# Redesigning a minibinder for a Granulibacter bethesdensis protein

The surface that this binder covers, on a cytosolic protein from Granulibacter bethesdensis, is assembled from helices, strands and the loops beside them. Prolines, leucines and an isoleucine offer nonpolar packing, while acidic and basic side chains offer partners for salt bridges. Every structure here is modeled, and every binding outcome is a prediction from those models rather than a measurement.

Target sequence: MHPFRTRPEMSTAPTLLHIISPEDWQNALKEGCYAPPGLEREGFIHLCTPEQLSFVLRLHYPDQDGLLLLSLSADDLSALLRWEVSEPDQPPFPHLYGALRTDHVLSIRPVTPQDRV

Starting binder, 66 residues: GKSPEEVERERKRAILREAAEEGEPYAEVARALLKVVDGAEDLPPKLKDRLWKELVEEWIEEYFRQ

A model of the two together, with the target as the first chain:
């Protein structure tokens, strides 16, 4: 199976998202996994839901372009997934307590201006 | 000279450069894809081919459907 091939849209599992730079994604592909410095420092990788994406982009990436967006299955990640409050007055965000294997990525695309609205 | 694949990838880079200069809605996406293909030059060929196929070629097909 092609590691970046998207699966057919037959699942009812929620999609989770991760914003990544092209450089970090290229390094992750070479390693087979993505383990950013924040994982070591905090113990987890920050994810978000599709409904949280515009908030995350506006808060943390307001002037940064050239970003990519990973789509992930919550079911595939469930053993390592914790939902934790990390922003005031916002619903909990999904945190992944472990490195992200590149063969768990369902699809990848660029962040678009529409994602920021 | 360049292989047919390299020639085709240079044409696709030119498309991305043009889109990056046309303004939104395409410019942000085109700049992201340019960073991908420029960084991919140092990747093993198998990974480079996958980045081109999964990110760049699909976008170019969508762009021309406009």
């Amino acid at each position: 199976m092609h590691p970046f091939r998207t699966r057919p849209e037959m699942s009812t599992a929620p999609t989770l998202l991760h914003i990544i730079s092209p450089e970090d994604w290229q390094n992750a592909l070479k390693e087979g996994c993505y383990a950013p410095p924040g994982l070591e420092r905090e113990g987890f990788i920050h994810l978000c839901t599709p409904e949280q994406l515009s908030f995350v982009l506006r808060l943390h990436y307001p002037d940064q372009d050239g970003l990519l967006l990973l789509s992930l299955s919550a079911d595939d990640l469930s053993a390592l997934l914790r939902w934790e409050v990390s922003e005031p007055d916002q619903p909990p965000f999904p945190h992944l307590y472990g490195a992200l294997r590149t063969d768990h990525v369902l699809s990848i695309r660029p962040v678009t201006p529409q994602d920021r609205v | 000279g360049k292989s047919p694949e390299e020639v085709e990838r240079e044409r696709k880079r030119a498309i991305l450069r043009e889109a990056a200069e046309e303004g939104e809605p395409y410019a942000e996406v085109a700049r992201a894809l340019l960073k991908v293909v420029d960084g991919a030059e140092d990747l093993p060929p198998k990974l480079k081919d996958r980045l081109w196929k999964e990110l760049v070629e699909e976008w170019i097909e969508e762009y021309f459907r406009q």

The binder's second helix lies across target P22, Q26, D65, G66, L68 and P110, and reaches T112, P113 and R116. The following loop and third helix extend the coverage to target L29, K30, I108 and R109. Each trial alters the working design, meaning the best so far, and is compared with it.

## Trial 1: E8->R

What happens if binder E8, in the first helix and without lasting target contact, reverses its charge to become arginine? The variant is a poorer predicted binder and is set aside. R8 also stays clear of the target, so the contacts do not explain the loss.

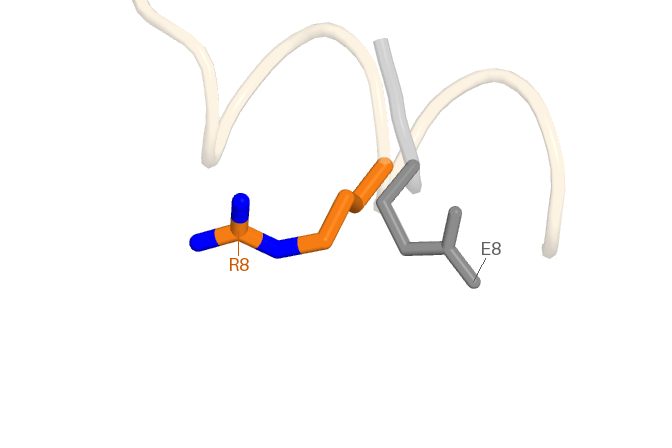
E8->R is shown with the old side chain gray and the new one orange; target residues, blue in close-ups, are too distant to appear here. These views use one predicted model apiece and draw its polar contacts as dashes; the description keeps to bonds found in a majority of the models.

## Trial 2: K35->Y and L55->Y

Binder K35 rests against target P22 and forms a salt bridge with D65, while binder L55, in the third helix, meets target I108 and R109. How does tyrosine fare at both positions? This is a far poorer predicted binder, which cannot be placed reliably on the target. Lost charge pairing or crowding by the rings could be responsible, and neither change is kept.

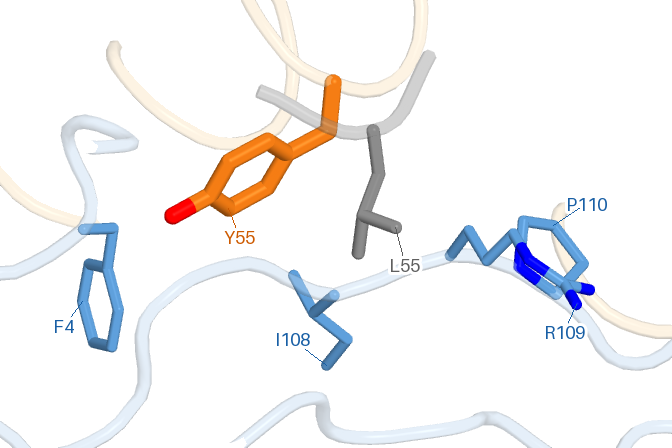
L55->Y is shown near target F4, I108, R109 and P110, with the variant laid onto the earlier pose.

## Trial 3: E28->W and L43->W

Binder E28 touches target D65 and P113 and pairs with R116; the binder's loop residue L43 lies against target Q26 and K30. What if both become tryptophan? The result is a much poorer predicted binder and is dropped. Its position is uncertain, perhaps because the salt bridge is gone or one of the large rings does not fit.

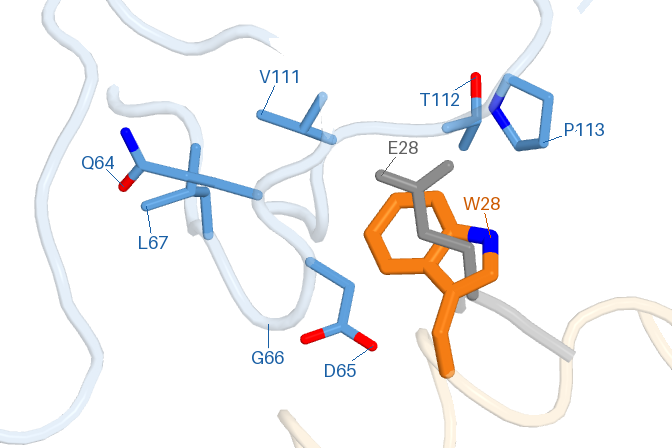
E28->W is shown with target residues including D65, G66, T112 and P113.

## Trial 4: K35->R

Does it matter whether lysine or arginine supplies the charge at binder position 35, beside target P22 and D65? Here K35->R gives a far poorer predicted binder, so lysine stays. No dependable arrangement emerges, which leaves no contacts to explain so large an effect from so conservative a change.

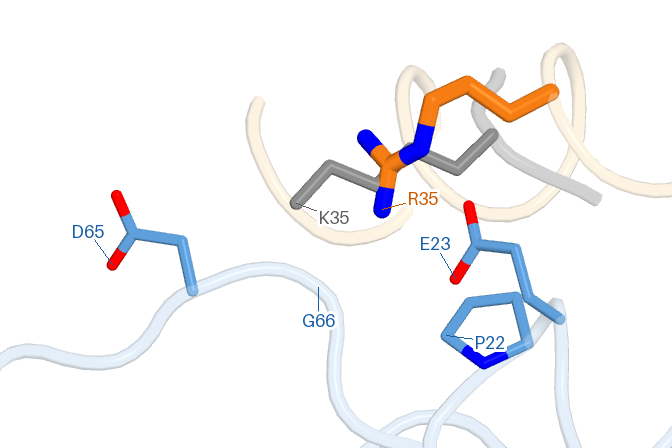
K35->R is shown with target P22, E23, D65 and G66.

## Trial 5: V29->P

Binder V29, early in the second helix, sits against target P110 and T112. What does proline do there? It makes a better predicted binder, which becomes the working design. P29 keeps the same partners, and binder W59 now reaches target P110. Proline is often tolerated in a helix's first turn, and its rigid ring may settle this end of the interface.

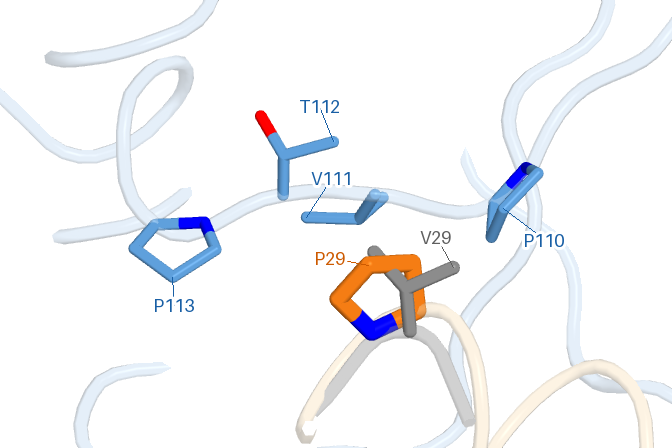
V29->P is shown beside target P110, V111, T112 and P113.

## Trial 6: K35->R

With P29 in place, binder K35 still meets target P22 and D65. How does arginine fare in this setting? It is about as good a predicted binder, and is not adopted. R35 retains the P22 contact, pairs with target E23, and makes hydrogen bonds involving backbone atoms with Q26, D65 and G66. The contrast with trial 4 suggests that a change's effect depends on the surrounding sequence.

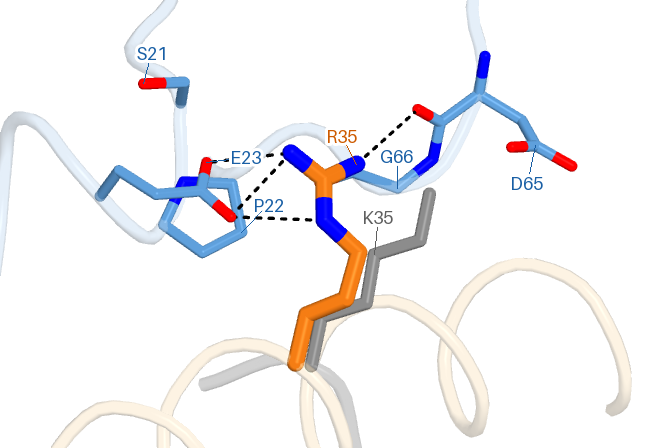
K35->R is shown among target S21, P22, E23, D65 and G66.

## Trial 7: E21->A and V36->M

Binder E21, in the first helix, has no regular target partner, whereas V36 touches target P22 and has a backbone hydrogen bond with Q26. What follows from alanine at 21 and methionine at 36? Together they yield a better predicted binder, and both are carried forward.

A21 remains off the interface, but M36 spreads across target P22, W25, Q26 and L68. Binder L43 gains target L29, while binder L55 loses target L68. The long, flexible methionine may fill this largely nonpolar patch more fully, although the trial cannot apportion credit between the changes.

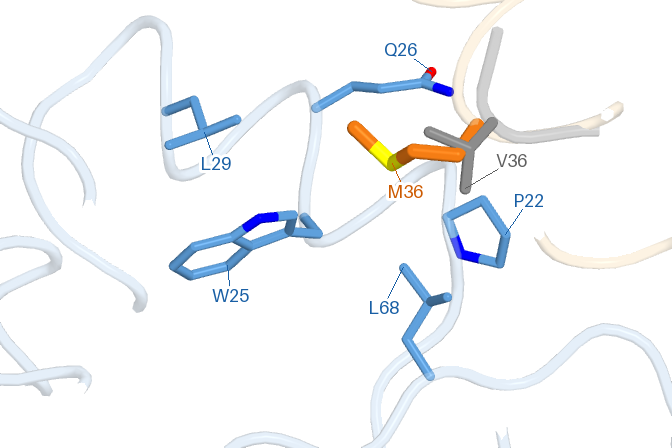
V36->M is shown with target P22, W25, Q26, L29 and L68.

## Trial 8: E28->Y and R50->L

What if binder E28, which contacts target D65, P113 and R116, becomes tyrosine, while third-helix R50, lacking a steady partner, becomes leucine? A far poorer predicted binder results, with no trustworthy placement, and it is discarded. As in trial 3, an aromatic ring replaces the acid that pairs with R116. That hints at a role for the salt bridge, but both trials include a second change.

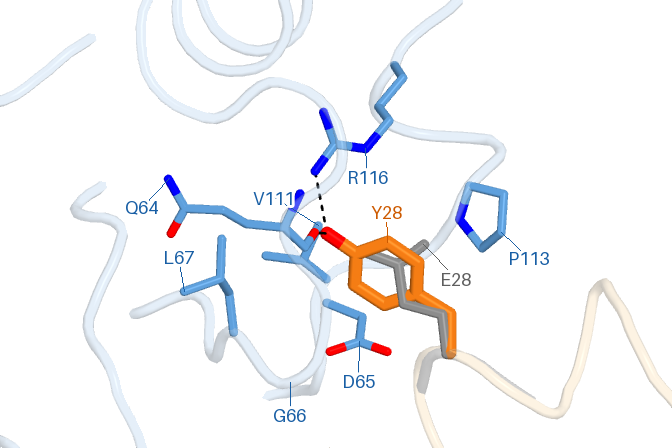
E28->Y is shown with target residues including D65, G66, P113 and R116.

## Trial 9: V37->A

Binder V37 lies in the second helix without consistently touching the target. What comes of trimming it to alanine? The design is a poorer predicted binder, so valine remains. A37 makes no steady contact either, and binder L55 regains target L68. The contacts offer no clear explanation; valine may help support the binder's own fold.

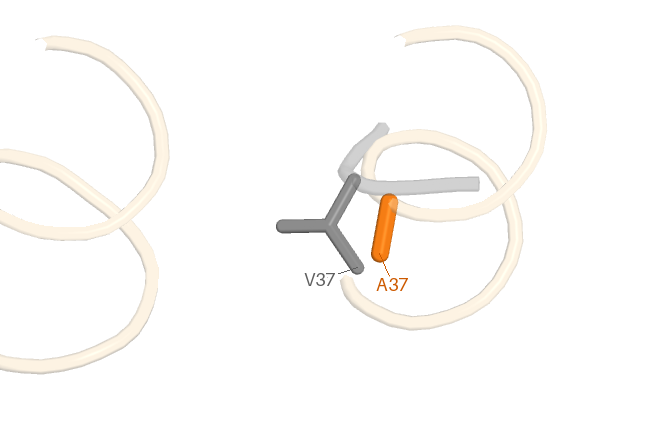
V37->A is shown with no target residue near enough to draw.

## Trial 10: K35->R

Binder K35 now has a backbone hydrogen bond with target Q26 alongside its P22 contact and D65 salt bridge. What does arginine bring when its neighbor is M36? The variant is a comparable predicted binder, and the working design keeps lysine. R35 moves the salt bridge to target E23 and bonds to the D65 backbone, while binder P29 loses target T112. These exchanges may roughly cancel.

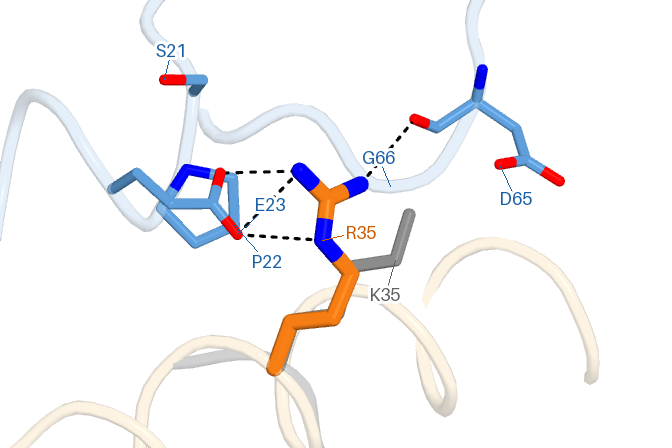
K35->R is shown near target S21, P22, E23, D65 and G66.

## Trial 11: L55->M

How does methionine compare with binder L55, which leans on target I108 and R109? It makes neither a better nor a poorer predicted binder, and leucine stays. M55 holds on to target I108 and trades R109 for L68, suggesting that either medium-sized nonpolar side chain suits these strands.

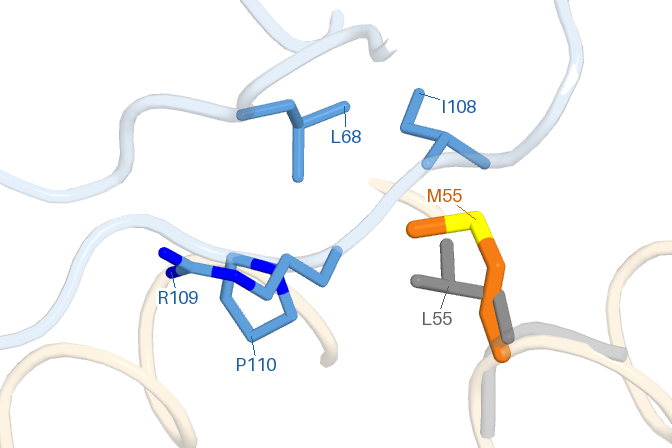
L55->M is shown against target L68, I108, R109 and P110.

## Trial 12: R31->N

Binder R31, in the second helix, forms a salt bridge with target D65. What happens with a shorter, neutral asparagine? As a predicted binder the design is essentially unchanged, and the change is not taken up. N31 has no lasting contact, so this bridge appears to contribute little, as is common for exposed charge pairs.

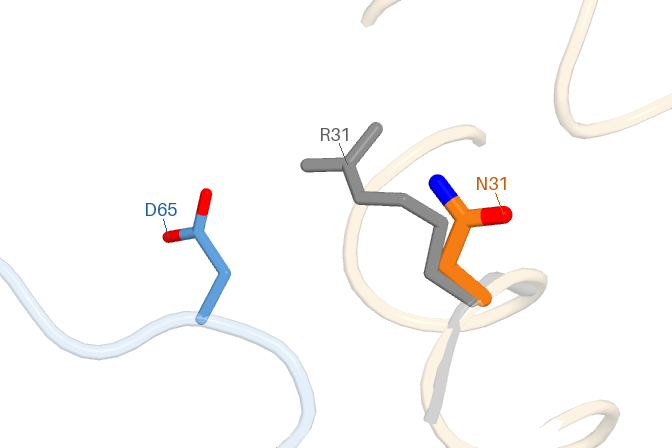
R31->N is shown beside target D65.

## Trial 13: R31->V and R50->K

Suppose binder R31, the partner of target D65, becomes valine, and the unengaged R50 becomes lysine. Where does that leave the design? It is a similar predicted binder, and neither change is retained. V31 only grazes target D65 and G66, K50 meets target P3 and F4, and binder E28 adds target T112. Extra contacts evidently need not bring an advantage.

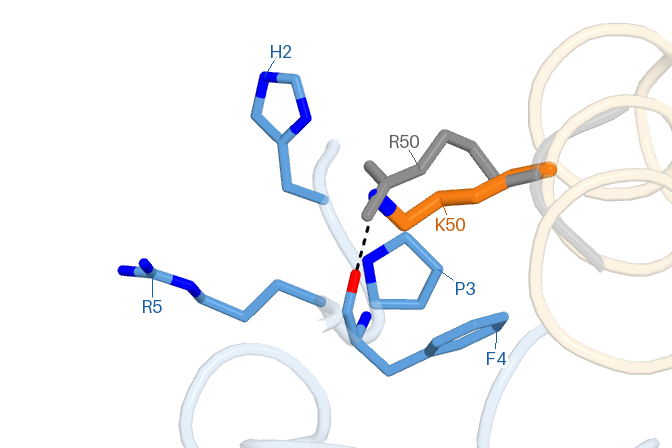
R50->K is shown with target H2, P3, F4 and R5.

## Trial 14: G39->L

Binder G39, late in the second helix, just brushes target Q26. What is the effect of putting leucine there? This is a better predicted binder and becomes the working design.

L39 lies against target P22, E23 and Q26, with a backbone hydrogen bond to Q26. Binder K35 and M36 lose their own such bonds, and K35 gains a salt bridge with target E23. Leucine probably helps by covering surface that glycine leaves open, and it also favors a helix more strongly.

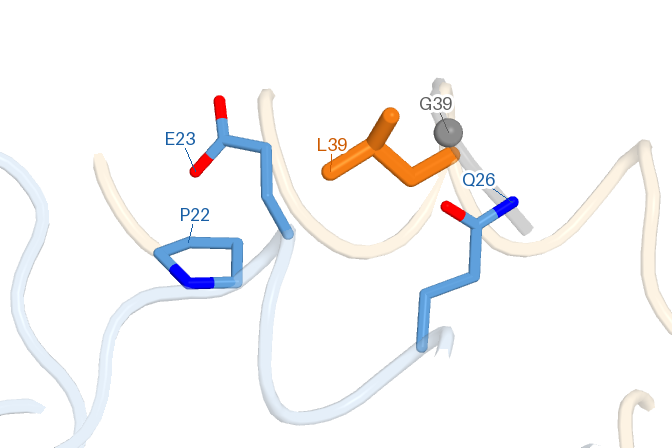
G39->L is shown with target P22, E23 and Q26.

## Trial 15: P29->F and E61->R

Binder P29 rests on target P110 and T112, while third-helix E61 has no stable target contact. How do phenylalanine at 29 and arginine at 61 fare? They make a much poorer predicted binder and are left behind. The complex has no well-defined arrangement. A site that accepts valine and proline may be too tight for phenylalanine, though the charge reversal could also matter.

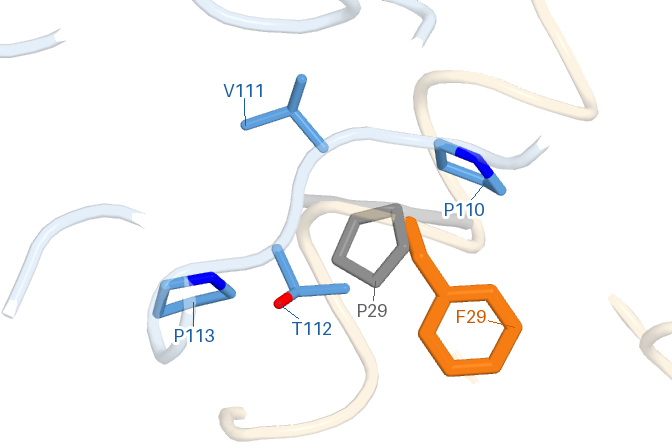
P29->F is shown beside target P110, V111, T112 and P113.

## Trial 16: R31->E

What if binder R31, paired with the acidic target D65, becomes an acid itself? Glutamate gives a roughly equivalent predicted binder, and arginine is kept. E31 finds no steady partner. Together with asparagine and valine, it suggests that position 31 is permissive.

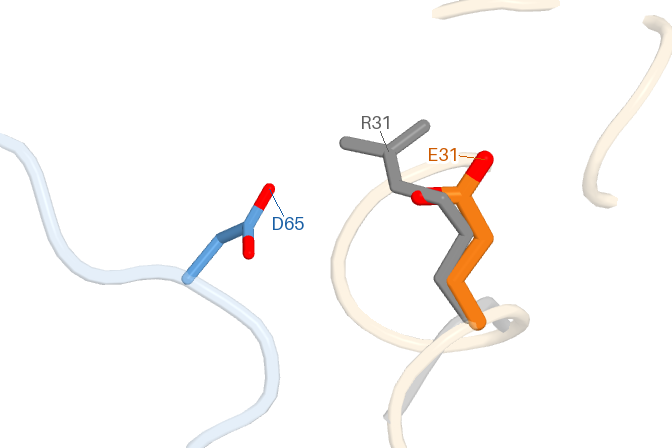
R31->E is shown near target D65.

## Trial 17: M36->A

Binder M36 spans target P22, W25, Q26 and L68. What happens when it shrinks to alanine? The variant is about as good a predicted binder, though methionine stays in the working design. A36 scarcely reaches P22. Binder R50 bonds to the backbone of target T102, and binder L51 replaces L47 against target L29. These adjustments, or the nearby L39, may compensate, but the result cautions against crediting methionine alone for trial 7.

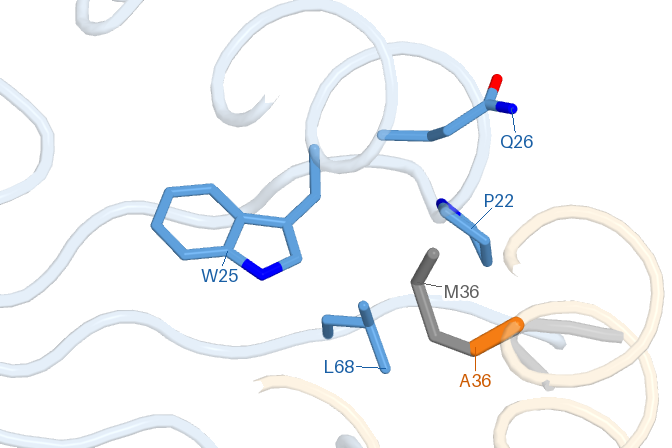
M36->A is shown with target P22, W25, Q26 and L68.

## Trial 18: A32->L and L33->E

Midway along the second helix, binder A32 sits on target G66 and binder L33 on target P110. What do leucine at 32 and glutamate at 33 produce? The pair gives a far poorer predicted binder and is rejected. No placement is convincing. Leucine may crowd the target's loop, or glutamate may bury an unpaired charge, and the trial cannot separate these possibilities.

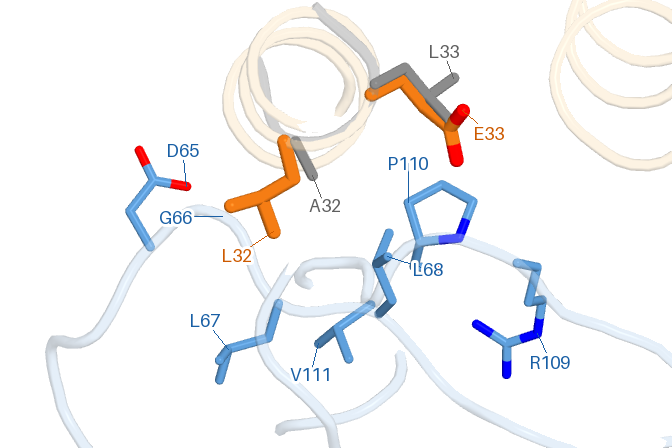
A32->L and L33->E are laid onto the earlier pose, near target residues including G66, L68 and P110.

## Trial 19: L33->Y

How does the design respond when binder L33 alone, against target P110, becomes tyrosine? It is a far poorer predicted binder, so leucine remains. Y33 still touches P110, as binder A32 now does, and binder R50 and L55 reach target F4. However, binder K35 loses its bridge to target E23, and M36 loses target P22 and W25. The larger ring probably shifts the binder away from that target helix.

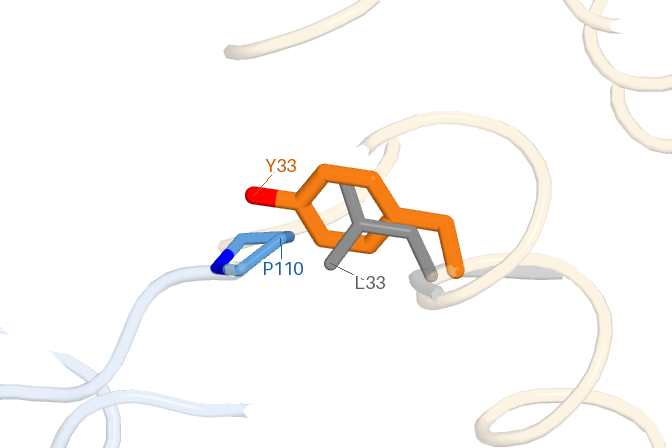
L33->Y is shown beside target P110.

## The design with E21->A, V29->P, V36->M and G39->L

The best design overall is the one from trial 14. It is a far better predicted binder than the start, and its interface is modeled with confidence.

Final sequence: GKSPEEVERERKRAILREAAAEGEPYAEPARALLKMVDLAEDLPPKLKDRLWKELVEEWIEEYFRQ

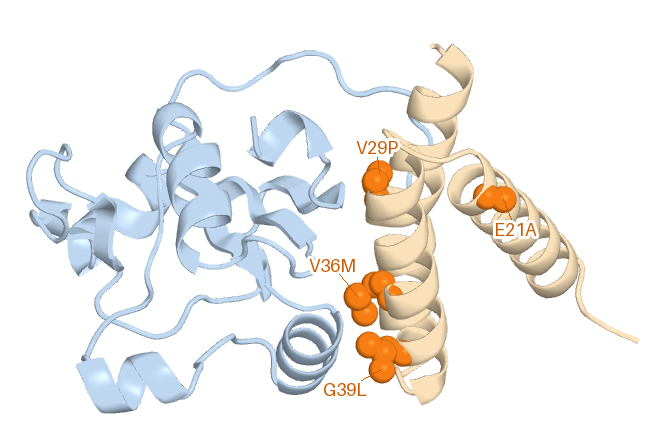
The final complex shows the target in pale blue and the binder in pale orange, with side chains that differ from the start as orange spheres.

So what does this target want from a binder? The predictions favor a closely fitting second helix, with proline at 29 against target P110 and T112, and leucine at 33 against P110. Between them, a small residue at 32 appears suited to target G66. Leucine is favored over glycine at 39, where it covers target P22, E23 and Q26. Methionine at 36 fills the adjoining patch, although alanine does comparably with L39 present. Nonpolar binder L43, L47, L55 and W59 complete the coverage of target L29, I108 and P110, with methionine also tolerated at 55.

Among the charges, the predictions support keeping binder E28 opposite target R116, though it is never tested alone. Lysine at 35, near target E23 and D65, is more dependable than arginine, while position 31 accepts varied chemistry.

The predictions disfavor tyrosine at 33 and, away from the interface, arginine at 8 and alanine at 37. On the weaker evidence of paired changes, they also argue against aromatic rings at 28, 29, 35, 43 and 55, extra bulk at 32, and an acid at 33.